Nanobody variants against holo-[acyl-carrier-protein] synthase

Target, holo-[acyl-carrier-protein] synthase from Bacillales: MIVGIGIDLVEMQRIKEMIEKQPKFLDRILTENEMTVFHSLSKKRQVEFLAGRFAAKEACSKAFGTGIGKEISFQDIEILNDEKGKPILKVDFPYIAHISITHTEHYAAAQVVFEEIR

Starting binder, a nanobody (VHH): QLQLVESGGGLVQPGGSLRLSCEASGFAVSENGMGWYRQAPGKQRELVAFITSRGLIRYADSVKGRFTISRDNAKNTVYLQMNSLRPEDTAIYYCVTREWDGVEEEVYWGKGTPVTVSS

A model of the two together, with the target as the first chain:
Amino acid sequence: MIVGIGIDLVEMQRIKEMIEKQPKFLDRILTENEMTVFHSLSKKRQVEFLAGRFAAKEACSKAFGTGIGKEISFQDIEILNDEKGKPILKVDFPYIAHISITHTEHYAAAQVVFEEIR
Amino acid sequence: QLQLVESGGGLVQPGGSLRLSCEASGFAVSENGMGWYRQAPGKQRELVAFITSRGLIRYADSVKGRFTISRDNAKNTVYLQMNSLRPEDTAIYYCVTREWDGVEEEVYWGKGTPVTVSS
């Protein structure tokens, strides 16, 4: 049974400005493992990666129903790719998480669906 | 090796109470999300309650106000206090957690503890 759905859309330009003007926010948005991946990427790929992860974490919080805040933070959500390059959403909720991330030149989008574990 | 062992189930009259325990080994309950699922005969498993590593708690609407999830880090145990039990709470209750093994995320279930609510 589906228990939550969330979607988020973010402008790439907003992410570019965040990287340049608010580097402390990178530390708040990305987990240590995600930050390691981020720093291994080219400048263009860094913007795409952060935009995708930001959209994904916002979508995750919407699917959970609380938004980012006291109950769930960016650090409680980790998205890393499996060996085939598929994004895998890690949360410590006892749900099955489904995630998809996409981007264009100007936007990143993510969708999260939570299901009960069968 | 990661294991979950439930206990505390049994036969109880409507309106009664039971306390389920889930003792974990191979990981710390303070570091993982822990949940209780139940499965009634002929139905799919459904989430009852969970507690995250940071202490966020959520209940299914059908048990809210009657059931309380808690944990005791010193005993590495998660509890489900079930009050005001109803015949529709009759099910096998399973403790569940998720754990990352370095490659993929795994779901670990206990064997279940049966709860029967009947007059």

Numbering is sequential along each chain, not by an antibody scheme, and every mutation is in the binder. The site centres on the target loop from Asp92 to Tyr95, flanked by target Phe64, Glu71, Asp76, Lys90, Glu116 and Ile117. The binder meets it mainly with its CDR2 and CDR3 loops and its framework. The structures and binding effects described here are computed predictions, not measurements.

1. Do Gly33→Ser, Arg54→Lys and Arg58→Glu together improve, impair or maintain binding? Result: They are predicted to impair it, and the start remains the running best. At the start, CDR1's Gly33 grazes target Asp92, while in CDR2 Arg54 forms a salt bridge with target Asp76 and Arg58 lies against target Phe64, hydrogen-bonding to its backbone. The mutant has no reliable pose, but glutamate could not donate that bond and may be unwelcome on this acidic surface.

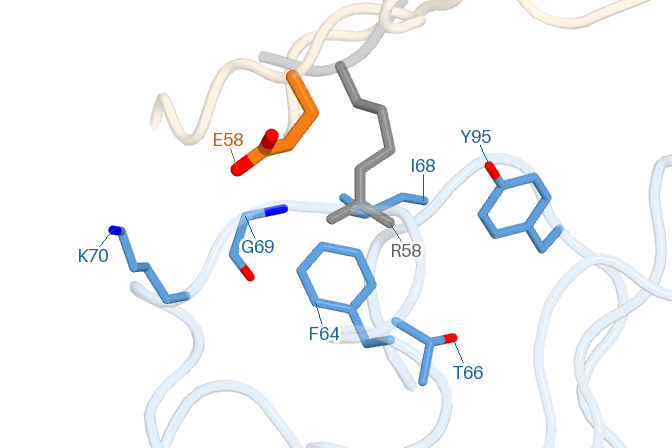
Arg58→Glu near target Phe64, Thr66 and Tyr95, with the old side chain gray, the new one orange and target residues blue. Here and below, any dashes link polar atoms that lie close in one sampled model; some don't hold up in repeat predictions, and the text doesn't count them.

2. If Asn32→Tyr and Arg98→Ile were made, would binding suffer? Result: Yes, predicted binding suffers, and neither is kept. Asn32 in CDR1 only brushes target Asp92, whereas Arg98 in CDR3 hydrogen-bonds to the backbone of target Tyr95. An isoleucine side chain cannot do that, a possible cause, although the mutant's placement is uncertain.

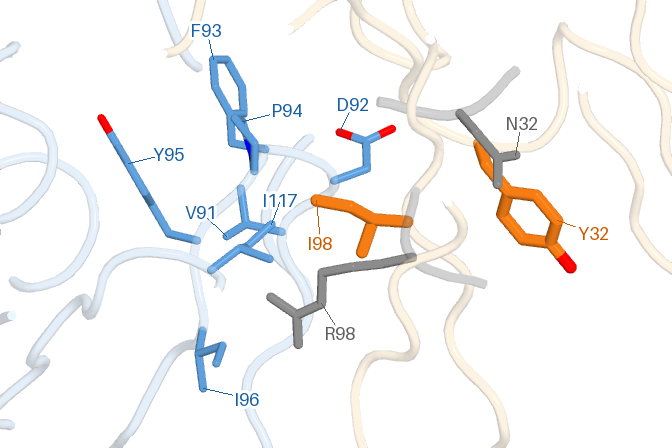
Arg98→Ile and Asn32→Tyr with target Asp92, Tyr95 and Ile117.

3. Does Ser53→Trp with Arg58→Leu raise, lower or preserve binding? Result: It lowers computed binding, so the start stands. Ser53 in CDR2 hydrogen-bonds to target Asp92 through both backbone and side chain. No dependable pose emerges, but tryptophan may crowd that spot, and leucine cannot replace Arg58's bond to the target Phe64 backbone.

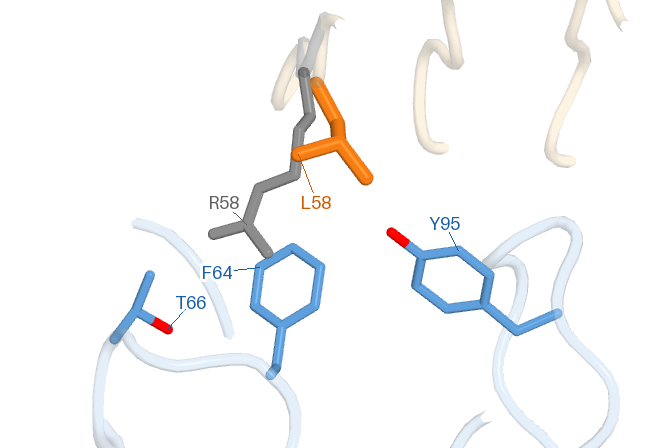
Arg58→Leu, laid onto the earlier design's pose, with target Phe64, Thr66 and Tyr95.

4. A quick check on Gly35→Leu, Phe50→Met and Leu56→Trp: gain, loss or wash? Result: A predicted loss, and all are dropped. Phe50 in CDR2 nestles among target Phe64, Phe93, Pro94 and Tyr95. Binder Leu56 touches target Phe64 and Glu71, and binder Gly35 just reaches target Pro94. Removing the central ring while adding bulk around it may spoil the fit, though the new contacts cannot be assigned.

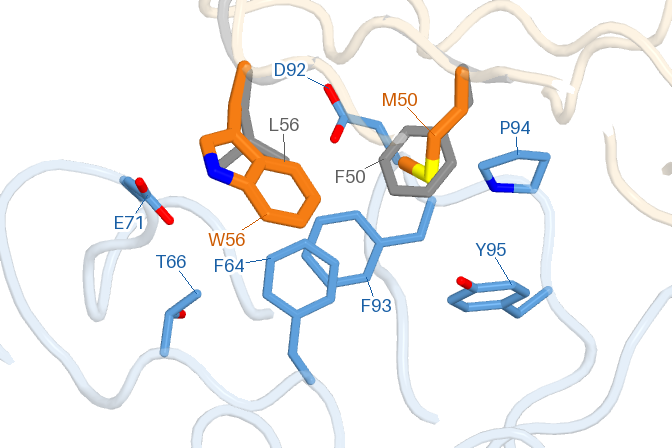
Leu56→Trp and Phe50→Met, laid onto the earlier design's pose, with target Phe64, Glu71, Phe93 and Tyr95.

5. Is the combination of Asn32→Lys, Gly33→His and Arg54→His neutral for binding? Result: No, it is modelled as detrimental and is set aside. Both original CDR1 residues skim target Asp92, where histidine may be too large to replace glycine. Being mostly uncharged, histidine is also a poor substitute in Arg54's salt bridge to target Asp76. Without a trustworthy pose, both remain inferences.

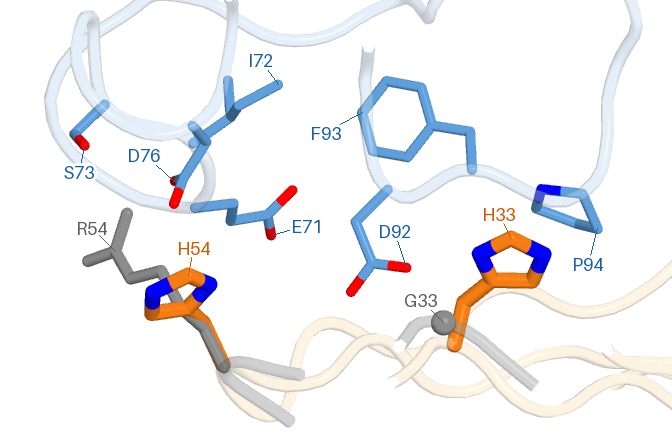
Arg54→His and Gly33→His with target Asp76, Asp92 and Phe93.

6. Do Gly33→Ala and Ser53→Gly improve, impair or maintain binding? Result: They are expected to improve it, and this mutant becomes the running best. Ala33 gains a backbone hydrogen bond to target Asp92 and packs against target Asp92 and Phe93. Gly53 gives up serine's side-chain bond to that aspartate but keeps the backbone one. The added methyl plausibly fills a small gap, although neither mutation is tested alone.

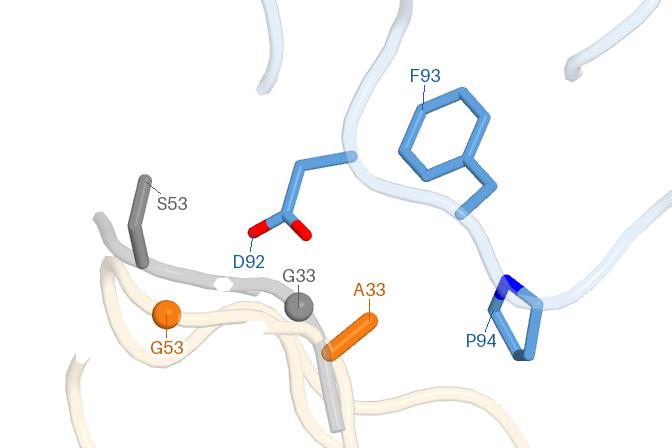
Gly33→Ala and Ser53→Gly with target Asp92, Phe93 and Pro94.

7. Would binding suffer with Asn32→Tyr and Arg54→Tyr? Result: Yes, severely in the prediction, and the pair is discarded. Asn32 has only a glancing contact with target Asp92 to lose, but Arg54 supplies the charge that pairs with target Asp76. The mutant cannot be placed confidently. Lost charge is one suspect, and Tyr32, also present in mutant 2, is another.

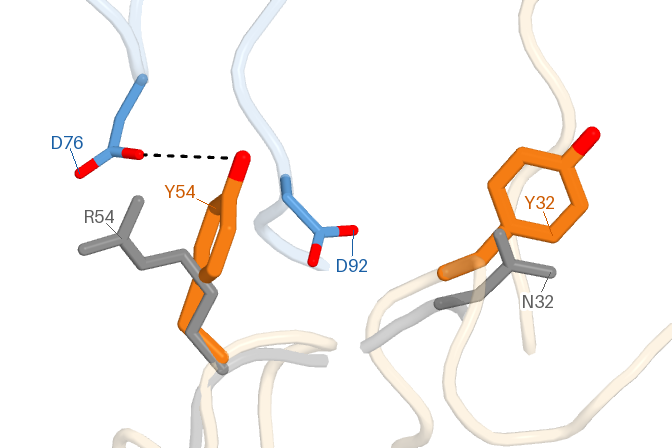
Arg54→Tyr and Asn32→Tyr with target Asp76 and Asp92.

8. Does Val107→Asn raise, lower or preserve binding? Result: It roughly preserves predicted binding, and the running best is unchanged. Either side chain at this CDR3 position rests against target Ile117, suggesting that the contact need not be hydrophobic on both sides. Binder Arg98 meanwhile trades a bond to the target Phe93 backbone for packing against target Tyr95.

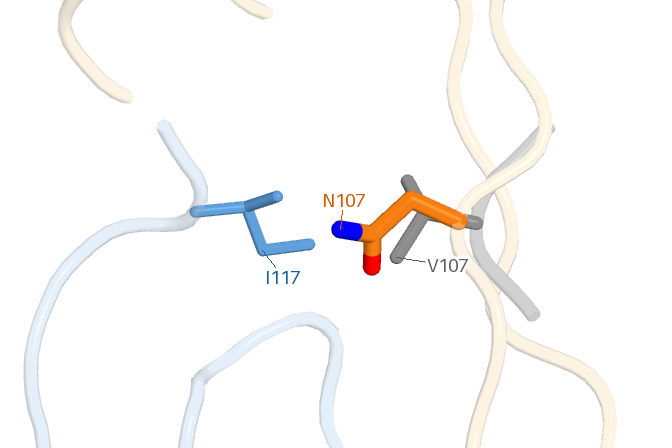
Val107→Asn with target Ile117.

9. Is Asp101→Ser a gain, a loss or a wash? Result: A large computed gain, which is carried forward. Neither residue at this CDR3 position touches the target steadily, so the effect appears indirect. Binder Val103 now packs against target Leu80 and Asp82, and binder Arg98 adds a hydrogen bond to the target Val91 backbone. Removing a negative charge may let the loop settle nearer the acidic target strand.

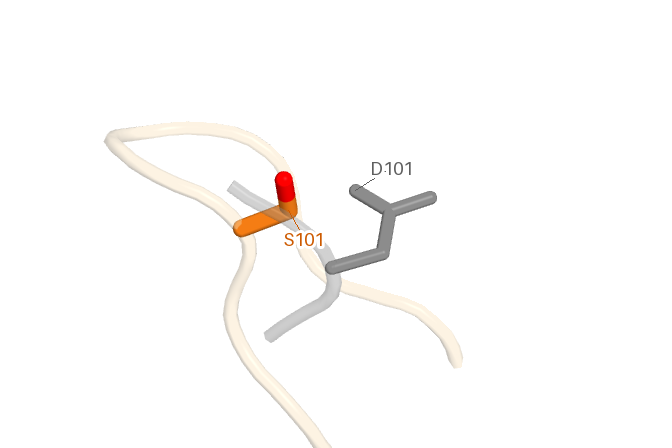
Asp101→Ser, with no target residue close enough to draw.

10. Are Gly35→Phe, Arg58→Trp and Arg98→Leu together neutral for binding? Result: No, they are predicted to be strongly detrimental, and none is kept. Phe35 reaches target Phe93, Pro94 and Ile117, but the binder shifts. Trp58 loses arginine's hold on target Phe64 and the salt bridge it now makes with target Glu71. Leu98 still touches target Ile117 but forfeits bonds to the backbone of target Val91, Phe93 and Tyr95. Binder Ala33 and Tyr37 also lose hydrogen bonds, so added hydrophobic bulk seems a poor exchange for these polar anchors.

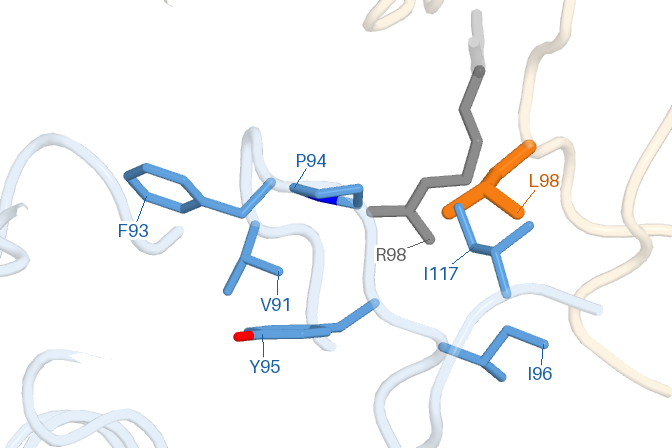
Arg98→Leu with target Val91, Phe93, Tyr95 and Ile117.

11. Do Glu99→Arg, Glu105→Pro and Val107→Asn improve, impair or maintain binding? Result: They improve modelled binding, and all three join the running best. CDR3 positions 99 and 105 make no lasting target contact before or after, and Asn107 stays against target Ile117. Binder Arg98 gains packing on target Tyr95 but loses its contacts with target Val91, Phe93 and Ile117. The contacts do not explain the gain. Since Asn107 was neutral in mutant 8, reduced negative charge or a loop stiffened by proline may be responsible.

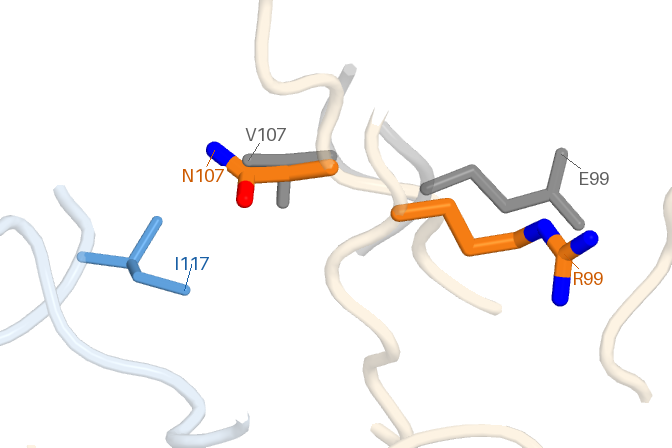
Val107→Asn and Glu99→Arg with target Ile117.

12. If Ala33→Asn, Arg58→Asn and Gly102→Tyr were made, would binding suffer? Result: No, it is expected to hold about steady, and the running best stays. Asn33 adds a side-chain bond to target Asp92 and packs against target Pro94 instead of Phe93. Tyr102 in CDR3 reaches target Leu80 and makes a backbone bond to target Lys90. Asn58 keeps touching target Phe64 but loses the salt bridge to target Glu71, so gains and losses may cancel.

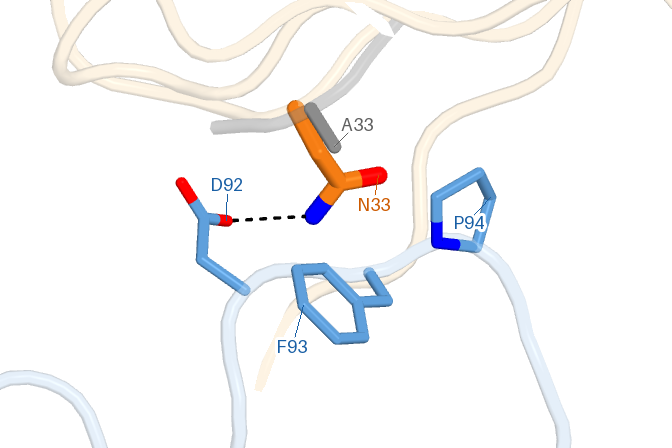
Ala33→Asn with target Asp92, Phe93 and Pro94.

13. Does Gly53→Asn with Leu56→Arg raise, lower or preserve binding? Result: It sharply lowers predicted binding, and both are dropped. Arg56 leaves leucine's place on target Phe64 and Glu71 to bond with target Lys70, Ser73 and Asp76. Binder positions 53 and 33 both lose their backbone bonds to target Asp92, and framework Tyr37 loses its bond to target Ile117. The new polar contacts apparently cannot repay the loosened grip on the central loop.

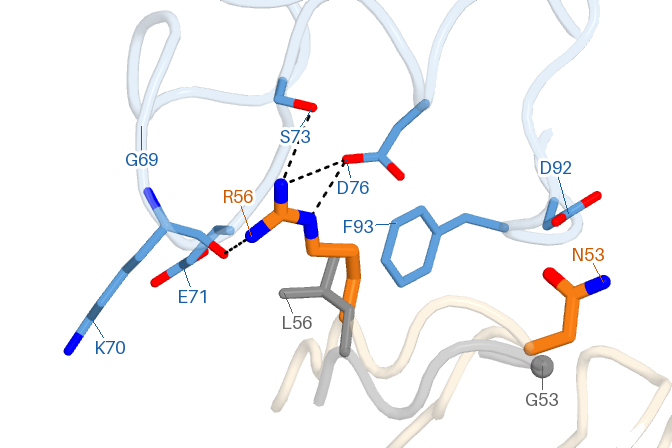
Leu56→Arg and Gly53→Asn, with the old binder laid onto the new pose, beside target Lys70, Ser73, Asp76 and Asp92.

14. A quick check on Ala33→Gly, Gly53→Ser and Val103→Thr: gain, loss or wash? Result: A computed loss, so the running best stands. Ser53 regains its side-chain bond to target Asp92, but Gly33 no longer packs against target Asp92 and Phe93. Thr103 retains valine's contacts with target Leu80, Asp82 and Ile88. Undoing mutant 6 is the likelier cause, though a cost from the more polar threonine is not excluded.

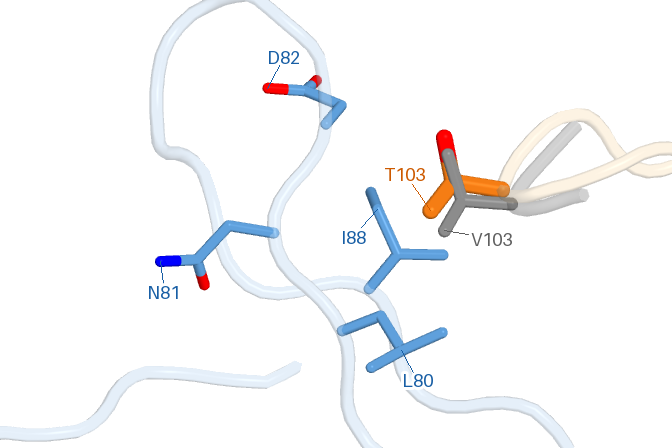
Val103→Thr with target Leu80, Asp82 and Ile88.

15. Is Leu56→Val neutral as far as binding goes? Result: Yes, about neutral in the prediction, and leucine stays. The shorter valine still meets target Glu71 but no longer reaches target Phe64. That contact may be dispensable because binder Phe50 and Arg58 also cover the ring.

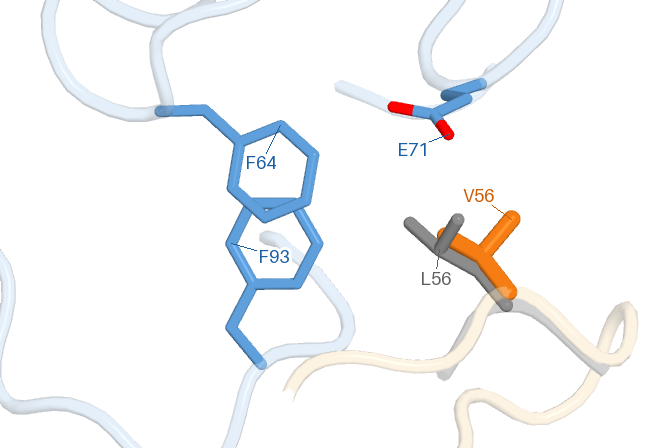
Leu56→Val with target Phe64, Glu71 and Phe93.

16. Does Gly102→Ala improve, impair or maintain binding? Result: It is predicted to roughly maintain it, and glycine is retained. Both residues merely graze target Lys90, so the extra methyl seems to find nothing to fill or obstruct.

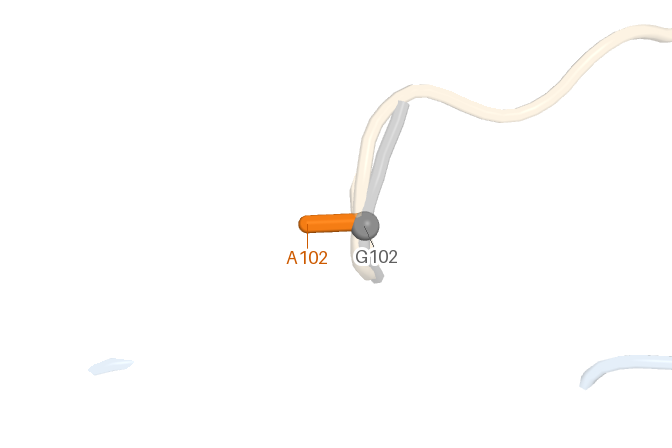
Gly102→Ala, with no target residue close enough to draw.

The overall best is mutant 11, predicted to bind far better than the start. It carries Gly33→Ala, Ser53→Gly, Glu99→Arg, Asp101→Ser, Glu105→Pro and Val107→Asn.

Its sequence: QLQLVESGGGLVQPGGSLRLSCEASGFAVSENAMGWYRQAPGKQRELVAFITGRGLIRYADSVKGRFTISRDNAKNTVYLQMNSLRPEDTAIYYCVTRRWSGVEPENYWGKGTPVTVSS

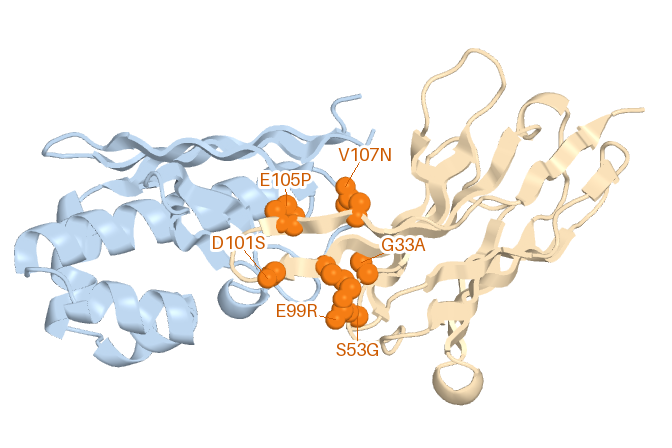
The whole final complex, target pale blue and binder pale orange, with side chains that differ from the start as orange spheres.

The predictions favor a binder that fits closely around the target's Asp92 to Tyr95 loop. Small residues, Ala33 and Gly53, offer their backbones to target Asp92, while aromatic Phe50 sits among the target's rings. Binder Arg54 and Arg58 pair with target Asp76 and Glu71, and binder Arg98 bonds to the loop's backbone. Framework Tyr37, Leu47 and Trp109, never varied here, cover target Glu116 and Ile117, and CDR3's Trp100 and Val103 lie on the target strands around Leu80 and Ile88. Binder position 56 accepts leucine or valine, 102 glycine or alanine, and 107 valine or asparagine.

They also favor a less acidic CDR3, most clearly serine over aspartate at 101, even without direct contact. They disfavor bulk at binder positions 35 and 53 and replacement of Arg54 or Arg98, though those warnings all come from mutants with several changes at once.